# Edits to a minibinder against ribosomal protein uL5

The target was large ribosomal subunit protein uL5 from *Methanoculleus marisnigri*.

Target sequence: MTAMKDIYIDKVVVHMGVGESGERLVKAEDLVKQITGQKPVRTIAKRTQPAFGIRKGAPIGCKVTLRRENAEKFITTALDIIERRLAPSQFDRTGNVSFGIEEHTDFPGMSYDPTIGIYGMDVNVVLEYKGARIARRSVERRKLPADQKVNKEEAIAFMCENYRVEV

Starting binder sequence: MIYEDELTEKQKKDYEKFAELLEKYLIKQGEPVANVLLRFSKKRKIAIFNVTDEDGETLPYLEIKSYKELKKKLKKLKEANQ

The predicted pose of the binder on its target:
Amino acid sequence: MTAMKDIYIDKVVVHMGVGESGERLVKAEDLVKQITGQKPVRTIAKRTQPAFGIRKGAPIGCKVTLRRENAEKFITTALDIIERRLAPSQFDRTGNVSFGIEEHTDFPGMSYDPTIGIYGMDVNVVLEYKGARIARRSVERRKLPADQKVNKEEAIAFMCENYRVEV
Amino acid sequence: MIYEDELTEKQKKDYEKFAELLEKYLIKQGEPVANVLLRFSKKRKIAIFNVTDEDGETLPYLEIKSYKELKKKLKKLKEANQ
């Protein structure tokens, strides 16, 4: 039950890290909604990590999960912003691809506003085999078996062939 | 203040080592880590470590504002991974 030929973008997760609540977080939410067209949800630390001074419940930022056409539209623009260049280290062993965009003003329709400032974001592209999505929906939340996950080499090939990425 | 272009080769390796050890530490703590994205923000003059699971969801998210801070936290992380 492998869909080795049918790799696709399951979702694109866009995260703006701000590290605080209040006005800066509200502005980040507004920017994400403007850029993606979808209302974000707030992100918080899910566990205390004493080694790094992180407390459970501490604000991190906000995120949106884009799928299908919205994911495609966003990723096409986002890859152009980073000049379609990725390093091998940006691909993980589960076939996900991650990169950062330093300035929200690089997106079409966005301009610098000194009262808002500059926000960066992290983009996480989740790749899957088509059969993997069906299997995941039919069971409780579990990790997919390794043979049902896109590996690093396949993810690199997919991004190079389908999105003209240079690795 | 962190500009990647101003870092020595040793300093760059220290940031990369921090990402490796951070991943190991968090996995040991039971976090479902799939990746650690290390990037440098020129405008904010910080290093960012965005830890994600296999669904691309952020777990811990760390901002490090100086090499001095990195070295301090790297020492703690090395000790925690022993």
């Amino acid at each position: 039950m492998t869909a080795m030929k049918d790799i696709y973008i399951d979702k694109v997760v866009v995260h703006m890290g701000v590290g605080e609540s209040g006005e800066r977080l509200v502005k980040a939410e507004d920017l994400v909604k403007q850029i993606t067209g979808q209302k974000p949800v707030r992100t918080i630390a899910k566990r205390t990590q004493p080694a790094f001074g992180i407390r459970k419940g501490a604000p991190i930022g906000c995120k949106v999960t884009l799928r299908r056409e919205n994911a495609e539209k966003f990723i096409t623009t986002a890859l152009d912003i980073i000049e379609r260049r990725l390093a091998p280290s940006q691909f993980d062993r589960t076939g996900n691809v991650s990169f950062g965009i330093e300035e929200h003003t690089d997106f079409p329709g966005m301009s610098y506003d000194p009262t808002i400032g500059i926000y960066g974001m992290d983009v996480n592209v989740v790749l899957e085999y088509k059969g993997a999505r069906i299997a995941r929906r039919s069971v409780e939340r579990r990790k997919l078996p390794a043979d049902q996950k896109v590996n690093k080499e396949e993810a690199i090939a997919f991004m190079c062939e389908n999105y003209r990425v240079e690795v | 203040m962190i500009y990647e272009d101003e870092l020595t080769e040793k300093q760059k390796k220290d940031y990369e080592k921090f990402a490796e050890l951070l991943e190991k530490y968090l996995i040991k703590q039971g976090e479902p880590v799939a990746n650690v994205l290390l990037r440098f923000s020129k405008k904010r003059k910080i290093a960012i470590f965005n830890v994600t699971d296999e669904d691309g969801e952020t777990l811990p998210y760390l901002e490090i504002k100086s090499y001095k801070e990195l070295k301090k936290k790297l020492k703690k992380l090395k000790e925690a991974n022993q």

All structures and binding effects were computed rather than measured, and may be mistaken.

## R39L

Binder R39, in the first strand, lay against target G100 and formed a salt bridge with D122. With R39L, predicted affinity was far lower, and the starting design remained the incumbent. The variant could not be placed reliably on the target, probably because leucine cannot pair with the charge of D122.

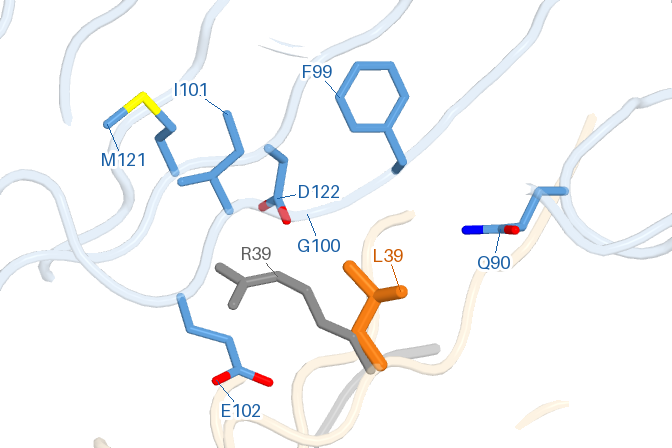
R39L near target G100 and D122, with the old side chain gray, the new one orange and target residues blue. The close-ups each come from a single predicted structure, whose polar contacts are dashed; a bond that most other predictions lack is treated as absent in the text.

## N35G

N35G removed a first-strand side chain that touched target D92 and hydrogen-bonded to S98. The variant ranked far worse and was dropped. Glycine only grazed D92, and binder L37 shifted from target F99 and D122 to Q90, suggesting that a side chain at position 35 helped seat the strand.

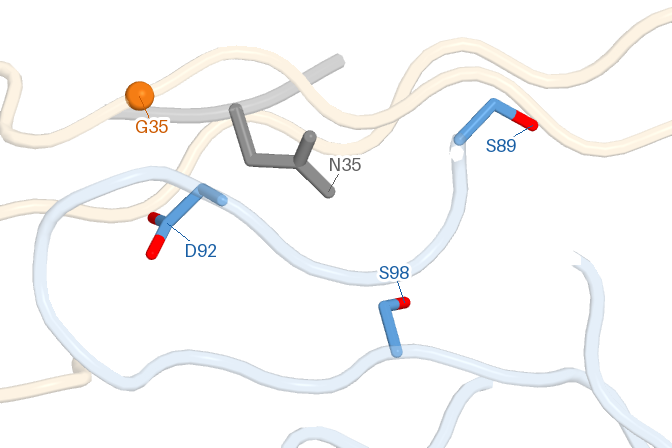
N35G beside target S89, D92 and S98.

## L59I

Binder L59, in the third strand, only brushed target I60. L59I left computed binding about level and was not kept. Isoleucine made the same marginal contact, so the exchange apparently mattered little in this background.

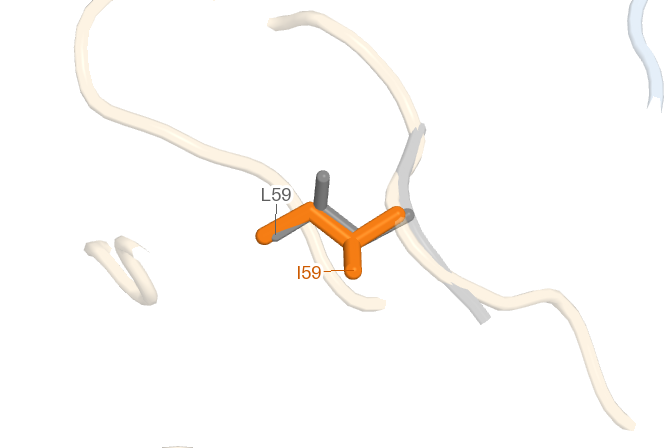
L59I, with no target residue near enough to draw.

## F18M

F18M replaced a first-helix ring that rested on target F52. It came out behind the incumbent in the prediction. Methionine still reached F52, but a flexible chain may fit that aromatic surface less well than another ring.

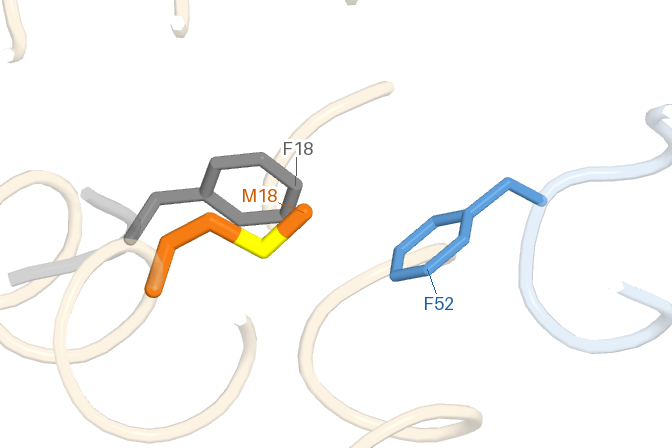
F18M beside target F52.

## L37M

L37M altered a first-strand residue lying against target S98, F99 and D122. The ranking was essentially unchanged, and leucine stayed. Methionine held the same contacts, consistent with room for either medium-sized hydrophobic side chain.

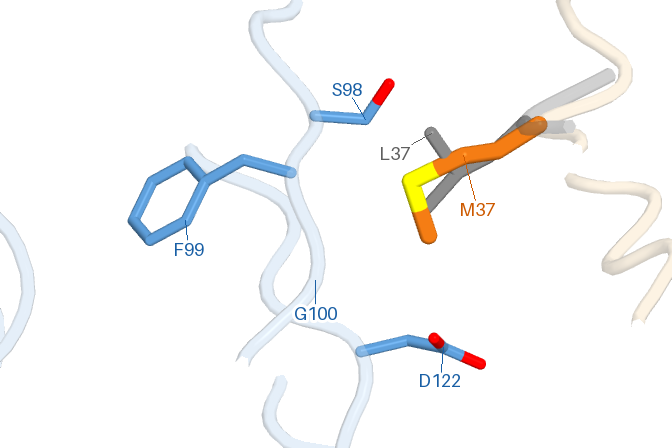
L37M with target S98, F99 and D122.

## N50A

In the second strand, binder N50 hydrogen-bonded to target D122. Computed binding went down with N50A, which was discarded. Alanine still touched D122 but could not donate a side-chain hydrogen bond, a likely cause. The salt bridge from binder D55 to target K11 also disappeared.

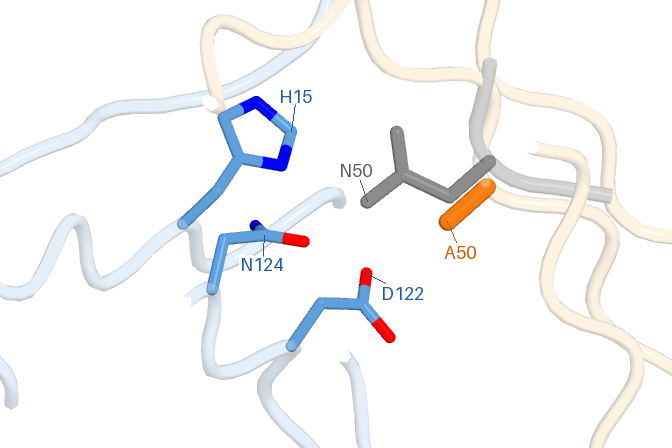
N50A near target H15, D122 and N124.

## L59W

L59W put tryptophan in place of the third-strand leucine that skimmed target I60. By the model, this variant was far less likely to bind than the incumbent. No dependable complex emerged, and the bulky ring may have disturbed the binder's fold or its fit.

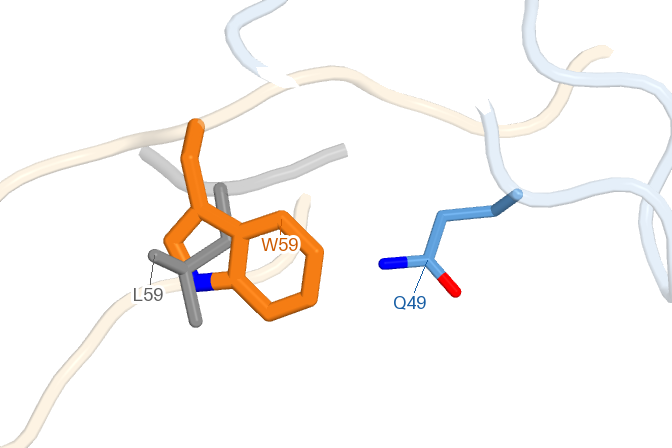
L59W near target Q49.

## E31T+K42N

E31T+K42N changed two loop residues: E31 formed a salt bridge with target R47, while K42 leaned on target E102 and made a backbone hydrogen bond to it. The pair ranked worse and was set aside. T31 hardly reached R47, and N42 kept only the backbone bond. Losing the charge pair plausibly contributed, though neither edit was tested alone.

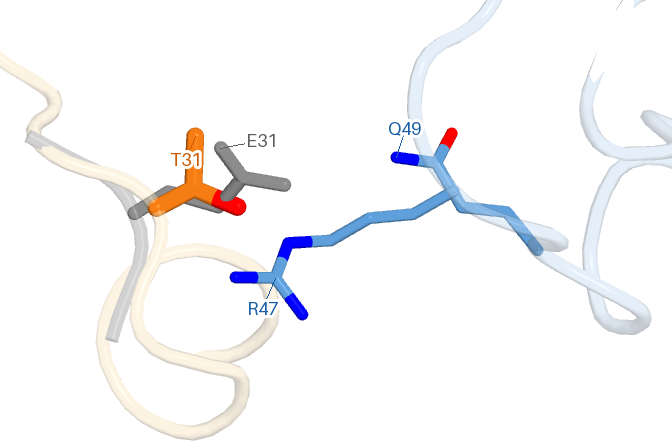
E31T beside target R47 and Q49.

## L37D+E54F

L37D+E54F replaced the strand leucine lying on target S98, F99 and D122, and a loop glutamate that touched target T94, made a backbone hydrogen bond to N96 and paired with K149. Predicted affinity was much lower, so the incumbent stood.

D37 kept only a faint contact with S98, F54 lay against target T94 and K143, and binder N50 lost its bond to D122. An acid near D122 and the missing K149 salt bridge were both plausible causes.

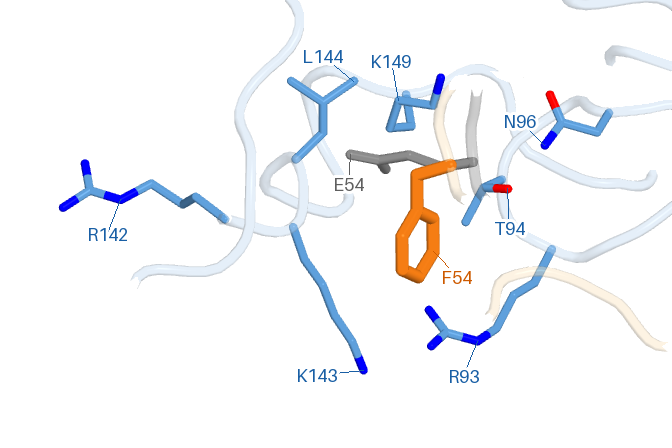
E54F among target T94, N96, K143 and K149.

## K17L

Binder K17, in the first helix, had no persistent contact with the target. K17L came out ahead in the prediction and became the incumbent. Leucine made no persistent contact either, and none was gained elsewhere, so the contacts did not explain the result. An effect on the binder's own helix was possible.

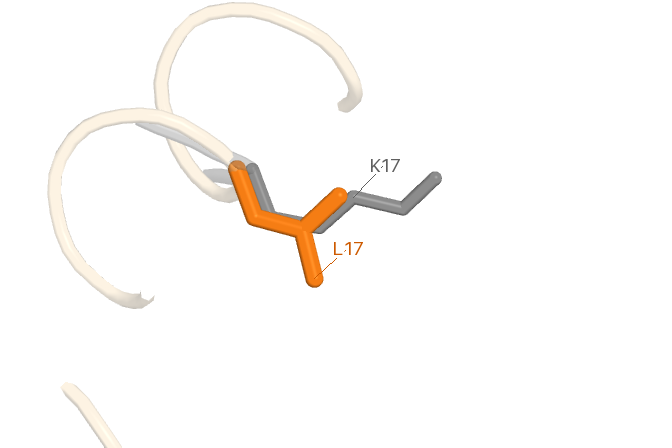
K17L, with no target residue within drawing range.

## T58V

T58V altered a loop threonine that touched target H15 and I60. Against the K17L incumbent, computed binding went down, and threonine was retained. Valine touched only H15, and binder D55 lost its salt bridge to target K11. The two side chains are similar in size, so the hydroxyl may have helped shape this loop.

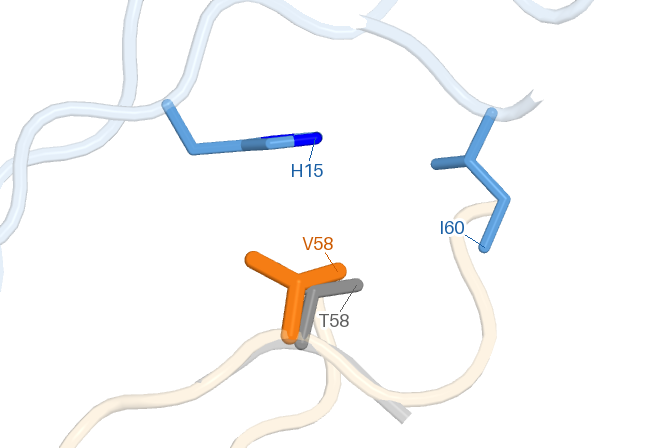
T58V with target H15 and I60.

## K73Y+L77V

Binder K73 and L77, in the second helix, both bordered target F52. With K73Y+L77V, predicted affinity was higher, and the edits joined K17L in the incumbent. Both new residues still met F52, while binder K76 now touched target A51 and hydrogen-bonded to its backbone. The pair may have enclosed F52 more snugly, but their contributions could not be separated.

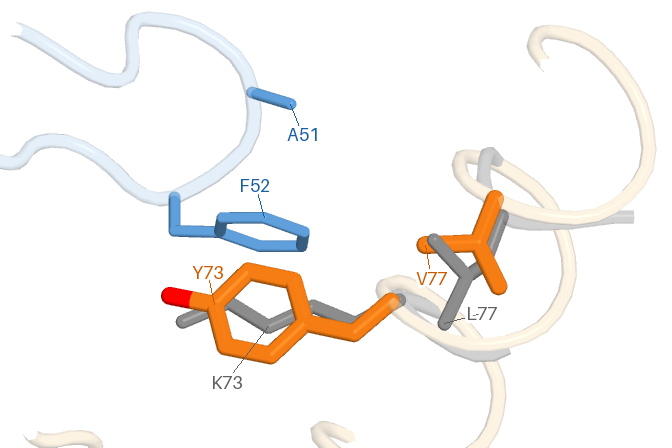
K73Y+L77V beside target A51 and F52.

## Y61A+E63D

Y61A+E63D edited the third strand, where Y61 rested on target H15, G17 and I60 and E63 had no lasting target partner. The variant ranked far worse than the incumbent. Its binding geometry was too uncertain to assign contacts. Removal of the broad tyrosine ring seemed the likelier cause, although E63D could have contributed.

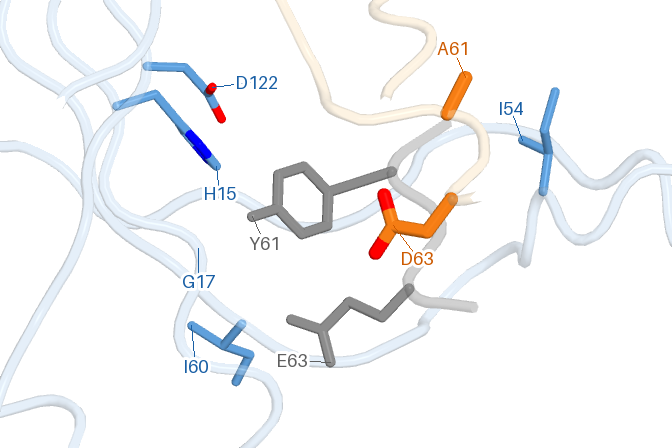
Y61A+E63D near target H15, G17 and I60.

## L37N+N50Y

L37N+N50Y changed two strand residues that met target D122: L37 also touched S98 and F99, and N50 supplied a hydrogen bond. Computed binding went down sharply, and neither edit was kept. The model found no trustworthy arrangement. Asparagine may have weakened the packing at position 37, and tyrosine may have crowded D122.

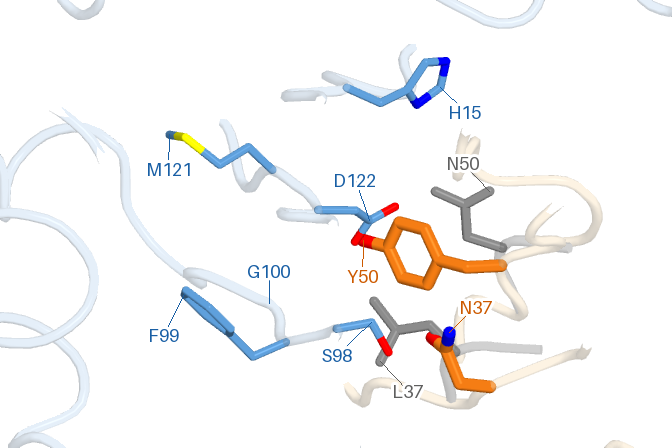
L37N+N50Y laid onto the incumbent's pose, near target S98, F99 and D122.

## L59I in the edited background

L59I was applied to the incumbent carrying K17L+K73Y+L77V, in which L59 still only brushed target I60. This time it came out far behind in the prediction and was dropped. Isoleucine contacted target T43, and the hydrogen bond to target Q49 passed from binder E31 to Y25. These shifts did not readily explain so large a loss, but the edit's effect appeared to depend on its background.

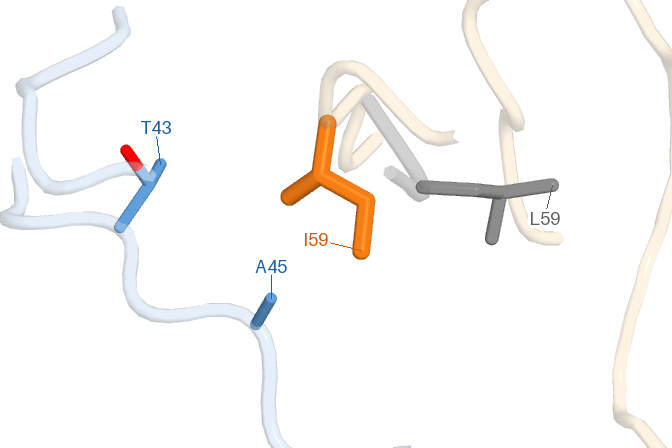
L59I near target T43 and A45.

## F40K+E54D

Binder F40, in the first strand, grazed target E102, while loop residue E54 touched target T94 and made a backbone hydrogen bond to N96. By the model, F40K+E54D was much less likely to bind than the incumbent. K40 remained marginal, and D54 only skimmed T94, N96, V126 and K149. The shorter acid may have lacked reach, or losing phenylalanine may have unsettled the binder's fold.

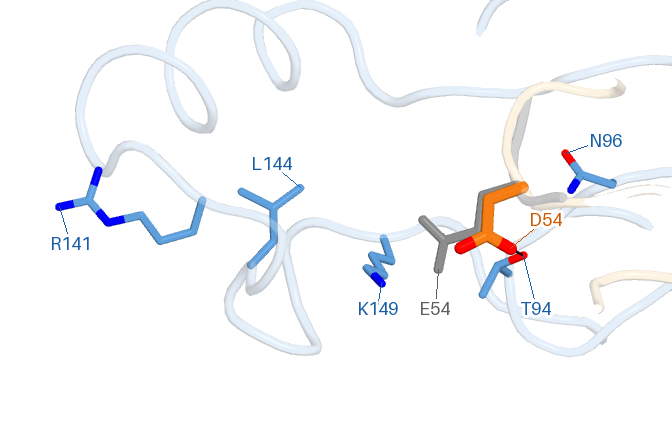
E54D near target T94, N96 and K149.

## N35Y+P60L

N35Y+P60L replaced the first-strand asparagine that engaged target D92 and S98, and a third-strand proline that scarcely reached target Q49 and I54. The variant ranked better, and both edits were carried forward.

Y35 spread across target S89, Q90, D92 and S98 and hydrogen-bonded to the S89 backbone. L60 joined the cluster around target F52, and binder Y61 gained a hydrogen bond to the backbone of target G17. Broader packing at either site could have accounted for the gain.

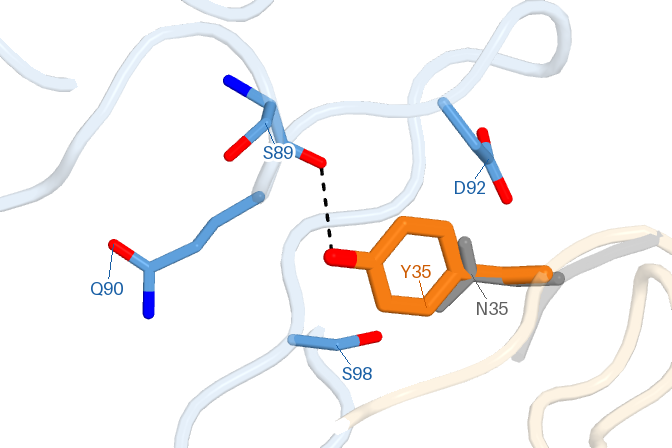
N35Y with target S89, D92 and S98.

## T52A

T52A shortened a residue in the binder's second strand that lightly touched target N124. Predicted affinity was lower, and the incumbent was retained. Alanine had no stable target contact, and binder Y35 moved its hydrogen bond from target S89 to N124. Threonine may therefore have helped position its neighbours.

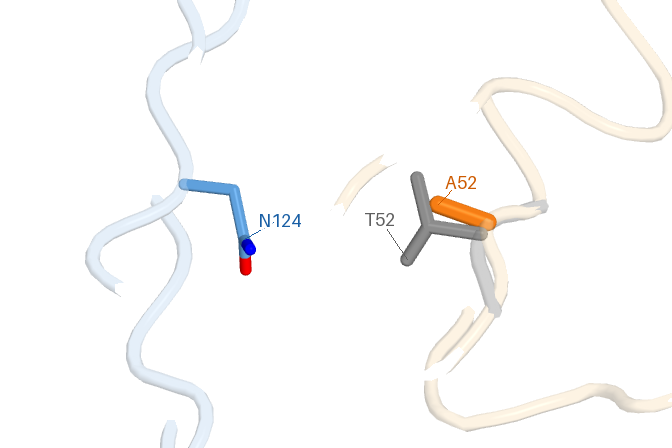
T52A near target N124.

## What the predictions favored

The best design carried K17L+N35Y+P60L+K73Y+L77V. It ranked far better than the start, and its interface was modelled with confidence.

Final binder sequence: MIYEDELTEKQKKDYELFAELLEKYLIKQGEPVAYVLLRFSKKRKIAIFNVTDEDGETLLYLEIKSYKELKKYLKKVKEANQ

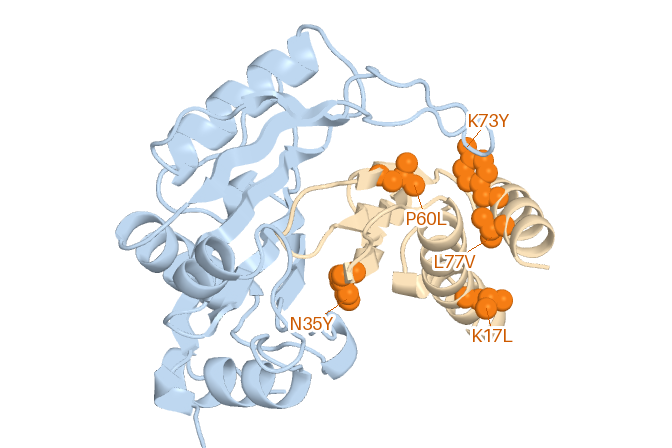
The final complex, with the target pale blue, the binder pale orange and side chains that differ from the start as orange spheres.

The predictions favored an aromatic and aliphatic enclosure for target F52, built from binder F18, L22, Y25, L60, L62, Y73 and V77, with phenylalanine preferred to methionine at position 18. Target D122 was best served by a positive charge at binder position 39, a hydrogen-bond donor such as asparagine at 50 and a medium hydrophobic residue at 37. Tyrosines at 35 and 61 combined broad packing with bonds to the target backbone. Binder loop acids E31, E54, D55 and E57 paired with target R47, K149, K11 and K63, respectively.

The predictions disfavored removing the polar partners of target D122, placing glycine at binder position 35, or exchanging binder T52 and T58 for the nonpolar residues tried. Polar residues at 37, alanine at 61 and changes to E31 or E54 also fared poorly, though only paired edits tested them. Leucine was the safest choice at 59, where sparse contact with the target did not mean freedom to substitute.